# Nanobody mutations against a Flavobacterium DUF4907 domain-containing protein

Target, a DUF4907 domain-containing protein from Flavobacterium: MTTKINNYYRCIKLYSTIAVLLLLTSSCNTKQTNAPQSTVYRAGSGFGYSISIKGKLLIKQDFIPGIEGNTAFCDSLDAVKVSNCVIDKIKHKQMPGITQQDLDSLKIKTKC

Starting nanobody binder, numbered sequentially along its chain: EVQLVESGGGLVQAGGSLRLSCVASGITIDDGLLAWYRQPPGNERDWVATILDELTMYADSVKGRFTVSRDNAKNTLYLQMNSLEPEDTATYYCWDYLNQIWGQGTLVTVSS

A model of the two together, with the target as the first chain:
């Protein structure tokens, strides 16, 4: 003799409460920030960075600034350090450029 | 094809005023990061001013005398130079940080 099990009401109740909870979490705004934002990306065999404000691209830097030649950053950490230095200069109303002295102070690798 | 073309340079007496223009073609400079540089005879190119949206930044040597602005409708960057001094004698260049391009320059000569 086979035994029947009748439990489908429990499953409906559980899925219903989970679905309602998910609907209560609404996505927030698409508010643009006024602060400069940097993004690091692959550039050729190395890395570069970009800087944007309010979603508008302002700087696209594929190569290490402040030196001769077209050499990308050796690793993403160096690109982060330099991009943050540029952002800091913008925030303090300073020339948004990188000198050899800046690269030396940040210990940026220029030979990969 | 992307170009920056400076104009408005010339000979002016000390204490005089001059307005330089930099017309962009092949790109839109609206809300971009743009600068003026100058190269005195026999010297390196020096930063003068930068504009980013409504934010303006100036070298100490020109603060209070020079004003950078832009007209998005004309795709043109301006440098208003007042109270000119012989030390302001230079070839003036505009610079676009995003595309990393220079204009050809316009010569300003300030006579004593």
């Amino acid at each position: 003799m086979t035994t029947k099990i009748n439990n489908y009401y429990r499953c409906i109740k559980l899925y219903s409460t989970i679905a309602v909870l998910l609907l209560l979490t609404s996505s927030c705004n698409t508010k643009q920030t006024n602060a400069p934002q940097s993004t690091v990306y692959r550039a050729g065999s190395g890395f570069g960075y970009s800087i944007s404000i309010k979603g508008k691209l302002l700087i696209k830097q594929d190569f290490i600034p402040g030196i001769e030649g077209n050499t990308a950053f050796c690793d993403s950490l160096d690109a982060v350090k330099v991009s943050n230095c540029v952002i800091d200069k913008i925030k303090h109303k300073q020339m948004p450029g990188i000198t050899q002295q800046d690269l030396d102070s940040l210990k940026i690798k220029t030979k990969c | 094809e992307v170009q920056l073309v400076e104009s408005g340079g010339g000979l002016v007496q000390a204490g005089g005023s001059l307005r330089l223009s930099c017309v962009a073609s092949g790109i839109t400079i609206d809300d971009g990061l743009l600068a003026w540089y100058r190269q005195p005879p026999g010297n390196e190119r020096d930063w003068v001013a930068t504009i980013l949206d409504e934010l303006t930044m100036y070298a100490d040597s020109v603060k209070g005398r020079f004003t950078v602005s832009r007209d998005n409708a004309k795709n043109t960057l301006y440098l208003q130079m007042n109270s000119l001094e012989p030390e302001d004698t230079a070839t003036y260049y505009c610079w676009d940080y995003l595309n990393q391009i220079w204009g050809q320059g316009t010569l300003v000569t300030v006579s004593s």

All structures and binding outcomes here are computed, and none has been measured.

## Step 1: Isoleucine in place of Leu55

With isoleucine in place of the binder's Leu55, the mutant looks like a wash in the prediction. Both side chains rest against target Lys93 from CDR2. They are equally large and similarly greasy, so moving the branch point apparently matters little. The starting design remains the parent, the design that the next step builds on.

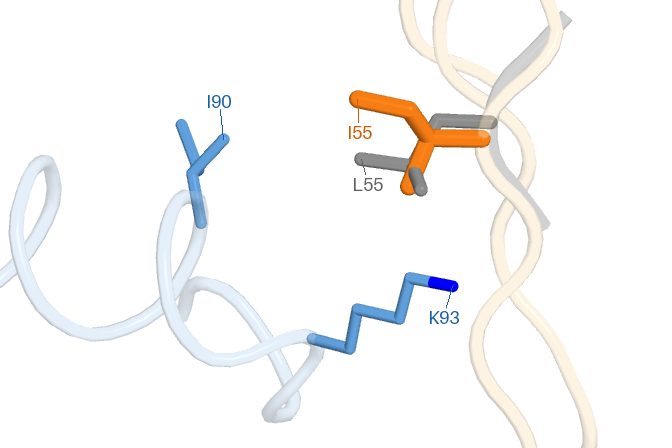
Isoleucine (orange) in place of binder Leu55 (gray), with target Ile90 and Lys93 (blue). Only one of the repeated predictions is pictured each time, with dashes for its possible hydrogen bonds; the text goes by what most predictions agree on, which may be fewer bonds.

## Step 2: Isoleucine in place of Leu52

With isoleucine in place of Leu52 in CDR2, the complex is predicted to hold about as well as before. Leucine lies against target Ile53 and Leu58, while isoleucine keeps Leu58 and trades Ile53 for Ile90. Elsewhere, binder Leu33 gains target Leu58, and binder Gln100 loses its hydrogen bond to target Gln61. These changes seem to balance, and Leu52 stays.

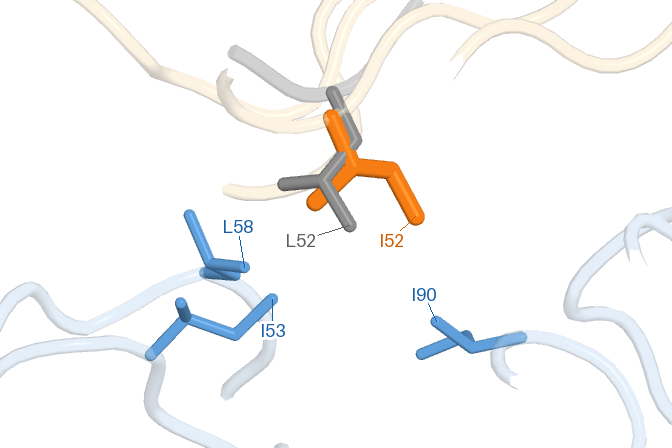
Isoleucine in place of binder Leu52, with target Ile53, Leu58 and Ile90.

## Step 3: Valine in place of Tyr97

Valine in place of Tyr97 in CDR3 sharply lowers the predicted affinity. The tyrosine packs against Pro96 in a target loop, a familiar pairing of an aromatic ring with proline. The mutant cannot be placed reliably on the target, so its contacts are unknown, but valine is probably too short to do the ring's job. Tyr97 is retained.

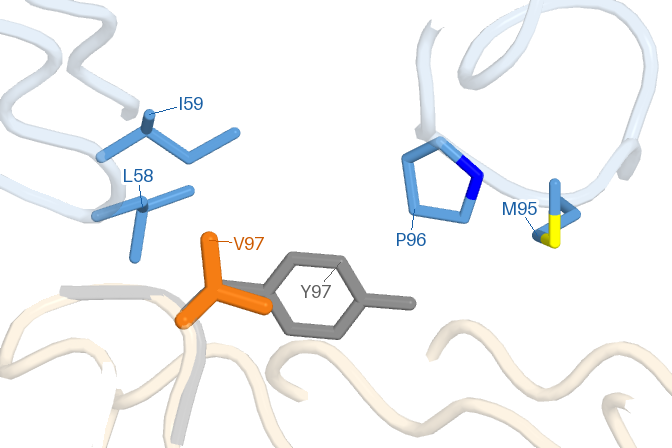
Valine in place of binder Tyr97, laid onto the parent's pose, with target Leu58, Ile59, Met95 and Pro96.

## Step 4: Phenylalanine in place of Leu98

Phenylalanine in place of Leu98, also in CDR3, disfavors binding in the model. The leucine nestles against the target strand at Leu57, Leu58 and Ile59, and its backbone hydrogen-bonds to that of Leu58. No trustworthy pose emerges for the mutant. Since phenylalanine is also hydrophobic, the likely problem is fitting a larger, flat ring here. The parent keeps leucine.

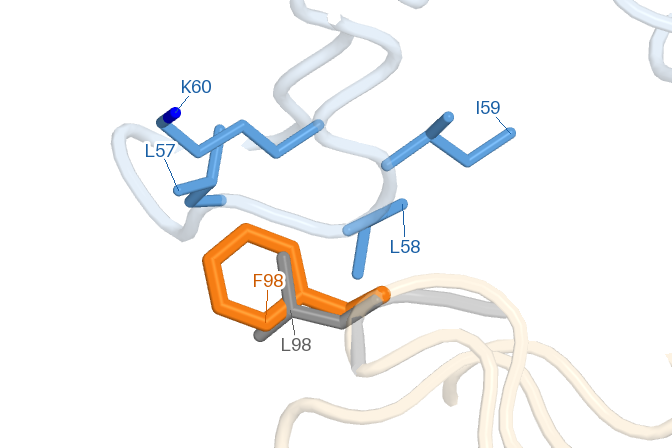
Phenylalanine in place of binder Leu98, laid onto the parent's pose, with target Leu57, Leu58, Ile59 and Lys60.

## Step 5: Lysine in place of Gln100

Carrying lysine in place of Gln100, the binder is predicted to bind far better than the parent. This CDR3 position gives up a hydrogen bond to target Gln61 and forms one to the backbone of target Lys60. Lysine's long, flexible side chain ends in a charged donor, which may be well suited to reaching a backbone carbonyl. This mutant becomes the parent.

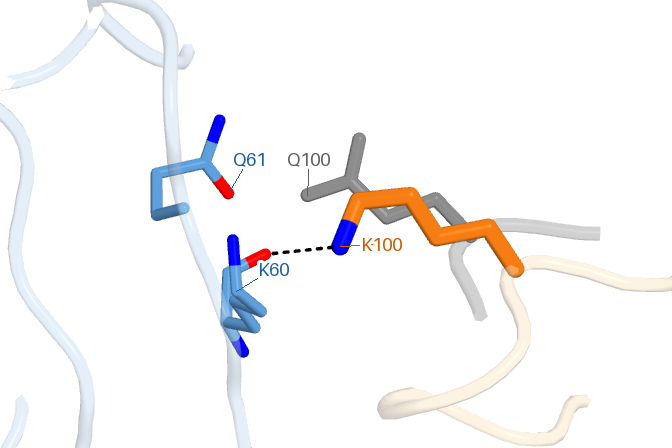
Lysine in place of binder Gln100, with target Lys60 and Gln61.

## Step 6: Methionine in place of Leu33

With methionine in place of Leu33 in CDR1, the mutant looks like a computed improvement. Leucine touches target Leu58 and Ile59. Methionine keeps both and also reaches Ile90, in a helix, and Pro96, so its longer, unbranched chain seems to fill this hydrophobic patch more fully.

Binder Trp47 also gains target Pro96, and binder Leu52 and Leu55 gain Ile90, although binder Asp31 no longer packs against target Lys56. Met33 is carried forward.

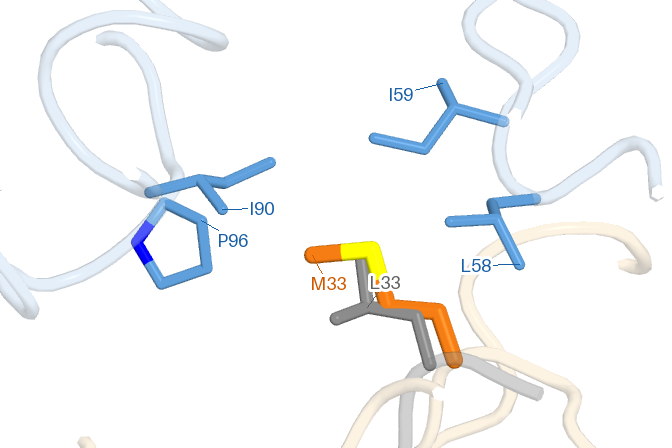
Methionine in place of binder Leu33, with target Leu58, Ile59, Ile90 and Pro96.

## Step 7: Isoleucine in place of Thr56

With isoleucine in place of Thr56 in CDR2, the modelled complex weakens. Threonine only grazes target Lys93, and isoleucine makes no lasting contact. Binder Asp31 gains a salt bridge to target Lys56, and binder Asp53 packs against target Lys54, so the contacts do not explain the decline. Threonine's hydroxyl may suit the loop itself, and Thr56 stays.

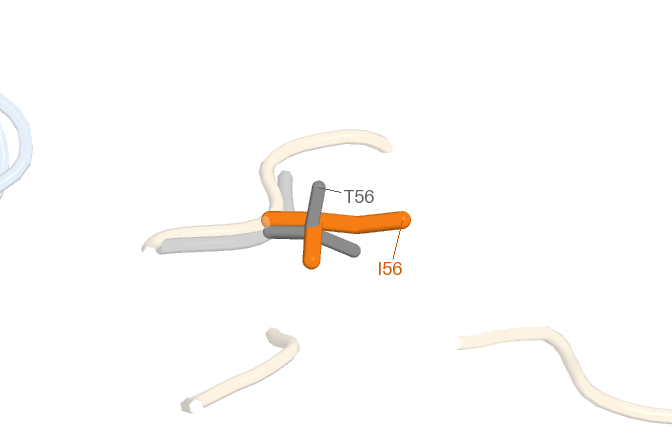
Isoleucine in place of binder Thr56, with no target residue near enough to draw.

## Step 8: Glutamate in place of Asp30, isoleucine in place of Leu55

With glutamate in place of Asp30 in CDR1 and isoleucine in place of Leu55, predicted affinity increases. Asp30 has a backbone hydrogen bond with target Lys56, whereas glutamate has no stable partner. Leu55 packs against target Ile90 and Lys93, whereas isoleucine just brushes Ile90. Binder Asp53 gains packing against target Lys54.

These mostly reduced contacts offer little explanation. Isoleucine alone was neutral in step 1, but on a different parent, so neither mutation can take the credit. Both enter the new parent.

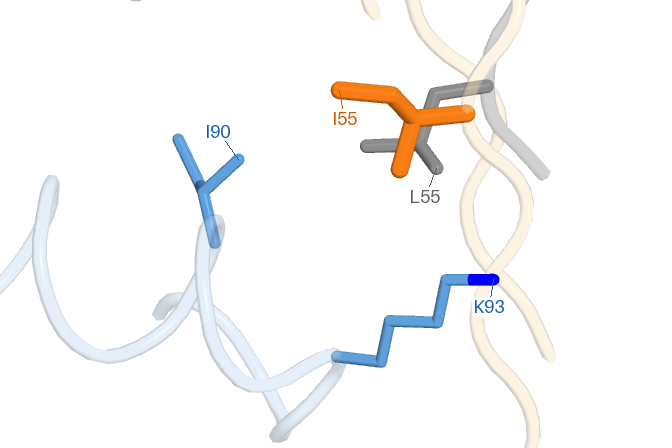
Isoleucine in place of binder Leu55, with target Ile90 and Lys93.

## Step 9: Valine in place of Leu52

Valine in place of Leu52 has a roughly neutral influence on predicted binding. The shorter side chain keeps target Leu58 but lets go of Ile90. Together with step 2, this suggests that a branched hydrophobic group against Leu58 is enough here. The parent is unchanged.

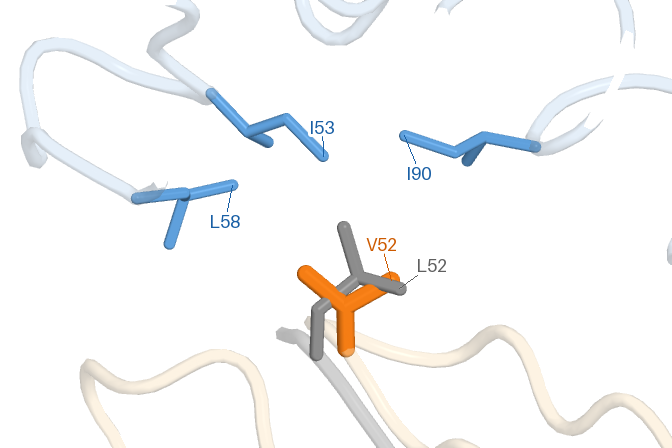
Valine in place of binder Leu52, with target Ile53, Leu58 and Ile90.

## Step 10: Leucine in place of Ile55, isoleucine in place of Thr56

Carrying leucine in place of Ile55 and isoleucine in place of Thr56, the binder is expected to bind far worse than the parent. Before and after, position 55 skims target Ile90 and position 56 skims target Lys93, so the contacts give no reason. Step 7 makes Ile56 a suspect, but this pair cannot be separated. Neither mutation is kept.

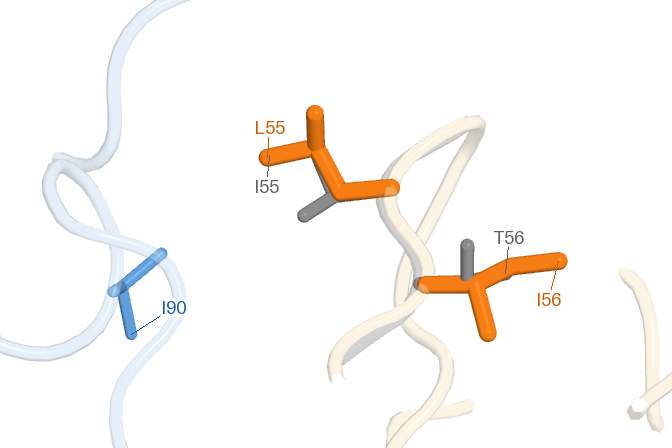
Leucine in place of binder Ile55 and isoleucine in place of binder Thr56, with target Ile90.

## Step 11: Glutamine in place of Leu98

With glutamine in place of Leu98, the mutant looks like a large step backward in the prediction. Leucine's packing along target Leu57, Leu58 and Ile59 and its backbone hydrogen bond give way to an uncertain pose. A polar amide probably suits this greasy surface poorly. Taken with step 4, the site seems to need both leucine's shape and its hydrophobicity, and Leu98 remains.

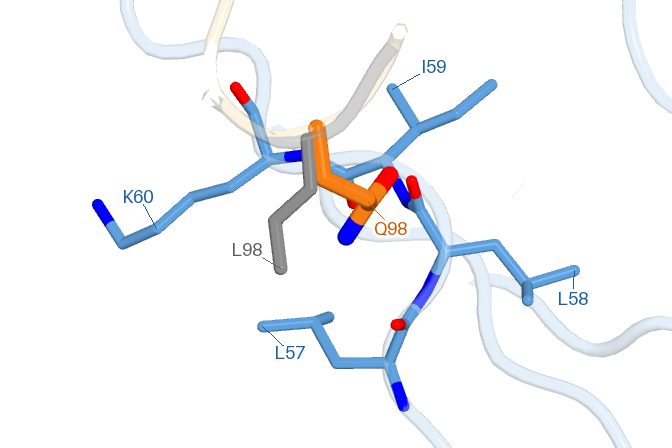
Glutamine in place of binder Leu98, laid onto the parent's pose, with target Leu57, Leu58, Ile59 and Lys60.

## Step 12: Methionine in place of Leu52

With methionine in place of Leu52, the computed complex loses strength. Methionine contacts target Leu58 and Ile90 just as leucine does, but binder Met33 loses Ile90. The longer chain may crowd Met33 in a way that the compact, branched residues do not. The mutation is dropped.

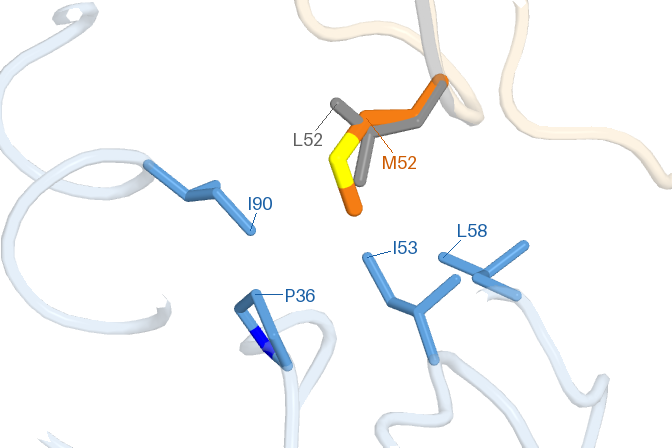
Methionine in place of binder Leu52, with target Pro36, Ile53, Leu58 and Ile90.

## Step 13: Valine in place of Ile29

Valine in place of Ile29 in CDR1 raises the predicted affinity. Neither residue has a persistent contact with the target, so the interface does not account for the gain. The smaller side chain might let the loop settle differently, though that is a guess. Val29 joins the parent.

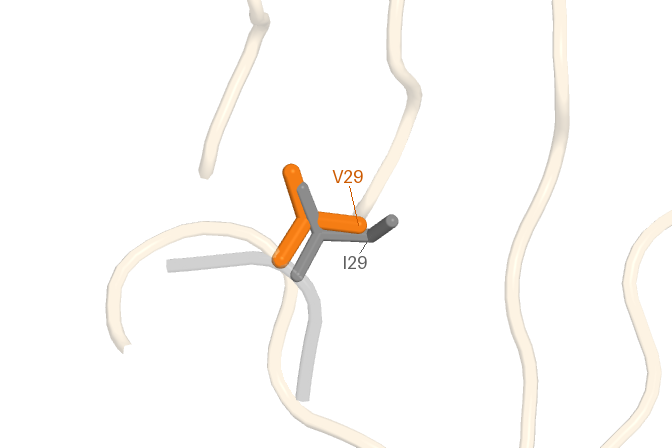
Valine in place of binder Ile29, with no target residue near enough to draw.

## Step 14: Serine in place of Tyr97

Serine in place of Tyr97 strongly disfavors binding in the model. The packing against target Pro96 disappears, leaving only a glancing contact with target Leu58. Binder Met33 also loses target Ile90, and binder Met57 loses Pro96. Polar serine and nonpolar valine both fare badly here, which points to the missing ring as the common cause. Tyrosine stays.

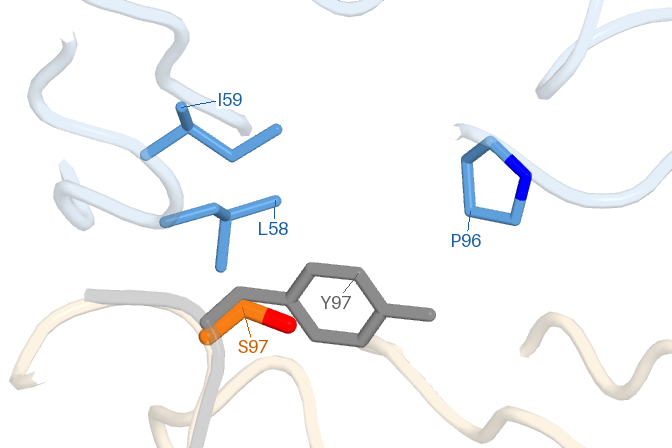
Serine in place of binder Tyr97, with target Leu58, Ile59 and Pro96.

## Step 15: Glutamate in place of Thr50

Carrying glutamate in place of Thr50 in CDR2, the binder is predicted to bind much more weakly than the parent. Threonine sits against target Pro96, while the mutant has no dependable pose. A longer, charged side chain is probably hard to bury beside the nonpolar proline ring. Thr50 is kept.

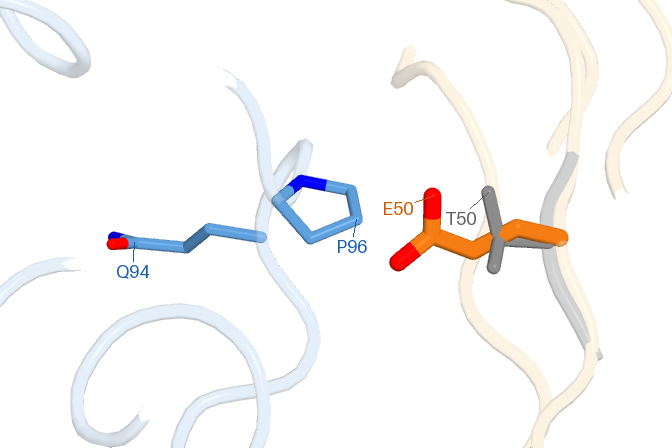
Glutamate in place of binder Thr50, laid onto the parent's pose, with target Gln94 and Pro96.

## Step 16: Tyrosine in place of Ile55, histidine in place of Lys100

With tyrosine in place of Ile55 and histidine in place of Lys100, the mutant looks like a step backward in the model. Tyrosine packs against target Ile53 and Ile90, where isoleucine only brushes Ile90. Histidine keeps the hydrogen bond to the backbone of target Lys60. The contacts therefore do not explain the loss. The added bulk or the loss of lysine's charge could be responsible, and neither mutation is adopted.

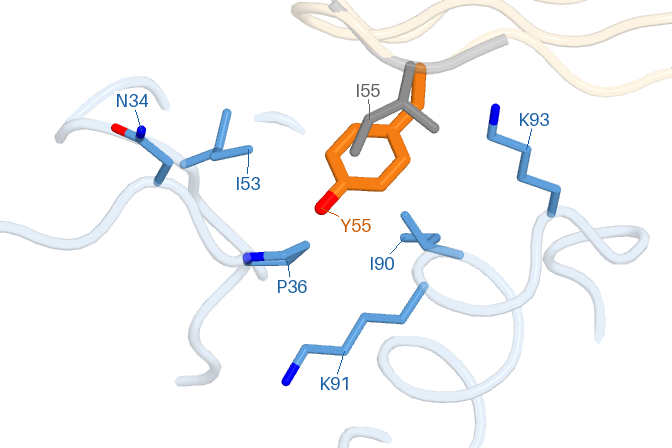
Tyrosine in place of binder Ile55, with target Asn34, Pro36, Ile53, Ile90, Lys91 and Lys93.

## What the target wants from a binder

The best design is the parent from step 13, which differs from the start by Val29, Glu30, Met33, Ile55 and Lys100. It has a confidently modelled interface and is predicted to bind far better than the starting nanobody.

Final sequence: EVQLVESGGGLVQAGGSLRLSCVASGITVEDGMLAWYRQPPGNERDWVATILDEITMYADSVKGRFTVSRDNAKNTLYLQMNSLEPEDTATYYCWDYLNKIWGQGTLVTVSS

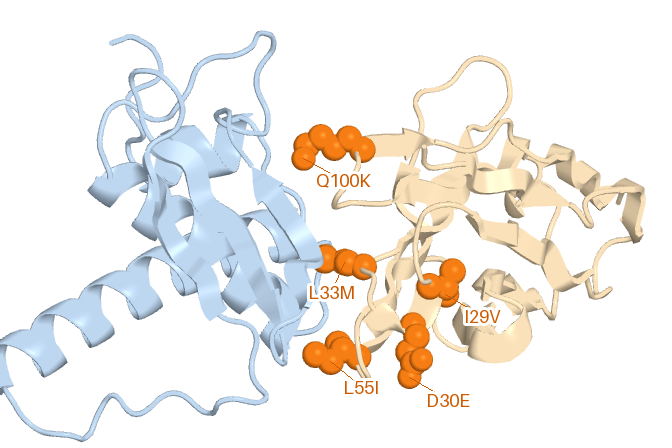
The final complex, with the target in pale blue, the binder in pale orange and the side chains that differ from the start as orange spheres.

The predictions favor close hydrophobic packing over target Leu58, Ile59, Ile90 and Pro96, with the binder's Met33 spanning all four. They favor leucine at binder position 98, paired backbone to backbone with target Leu58, and a compact, branched hydrophobic residue at 52. Against target Pro96 they favor the ring of Tyr97 and the small, uncharged Thr50. Binder Trp47 and Met57 also cover this proline, though neither was varied.

Among polar contacts, the predictions favor lysine at binder position 100, bonded to the backbone of target Lys60. Binder Asp31 and Asp53 form salt bridges with target Lys56 and Lys54, but their importance is untested. Val29, and Glu30 together with Ile55, are favored for reasons the contacts do not reveal.

The predictions argue against small residues at binder position 97, a bulky ring or polar amide at 98, glutamate at 50, methionine at 52, isoleucine at 56, and tyrosine at 55 combined with histidine at 100.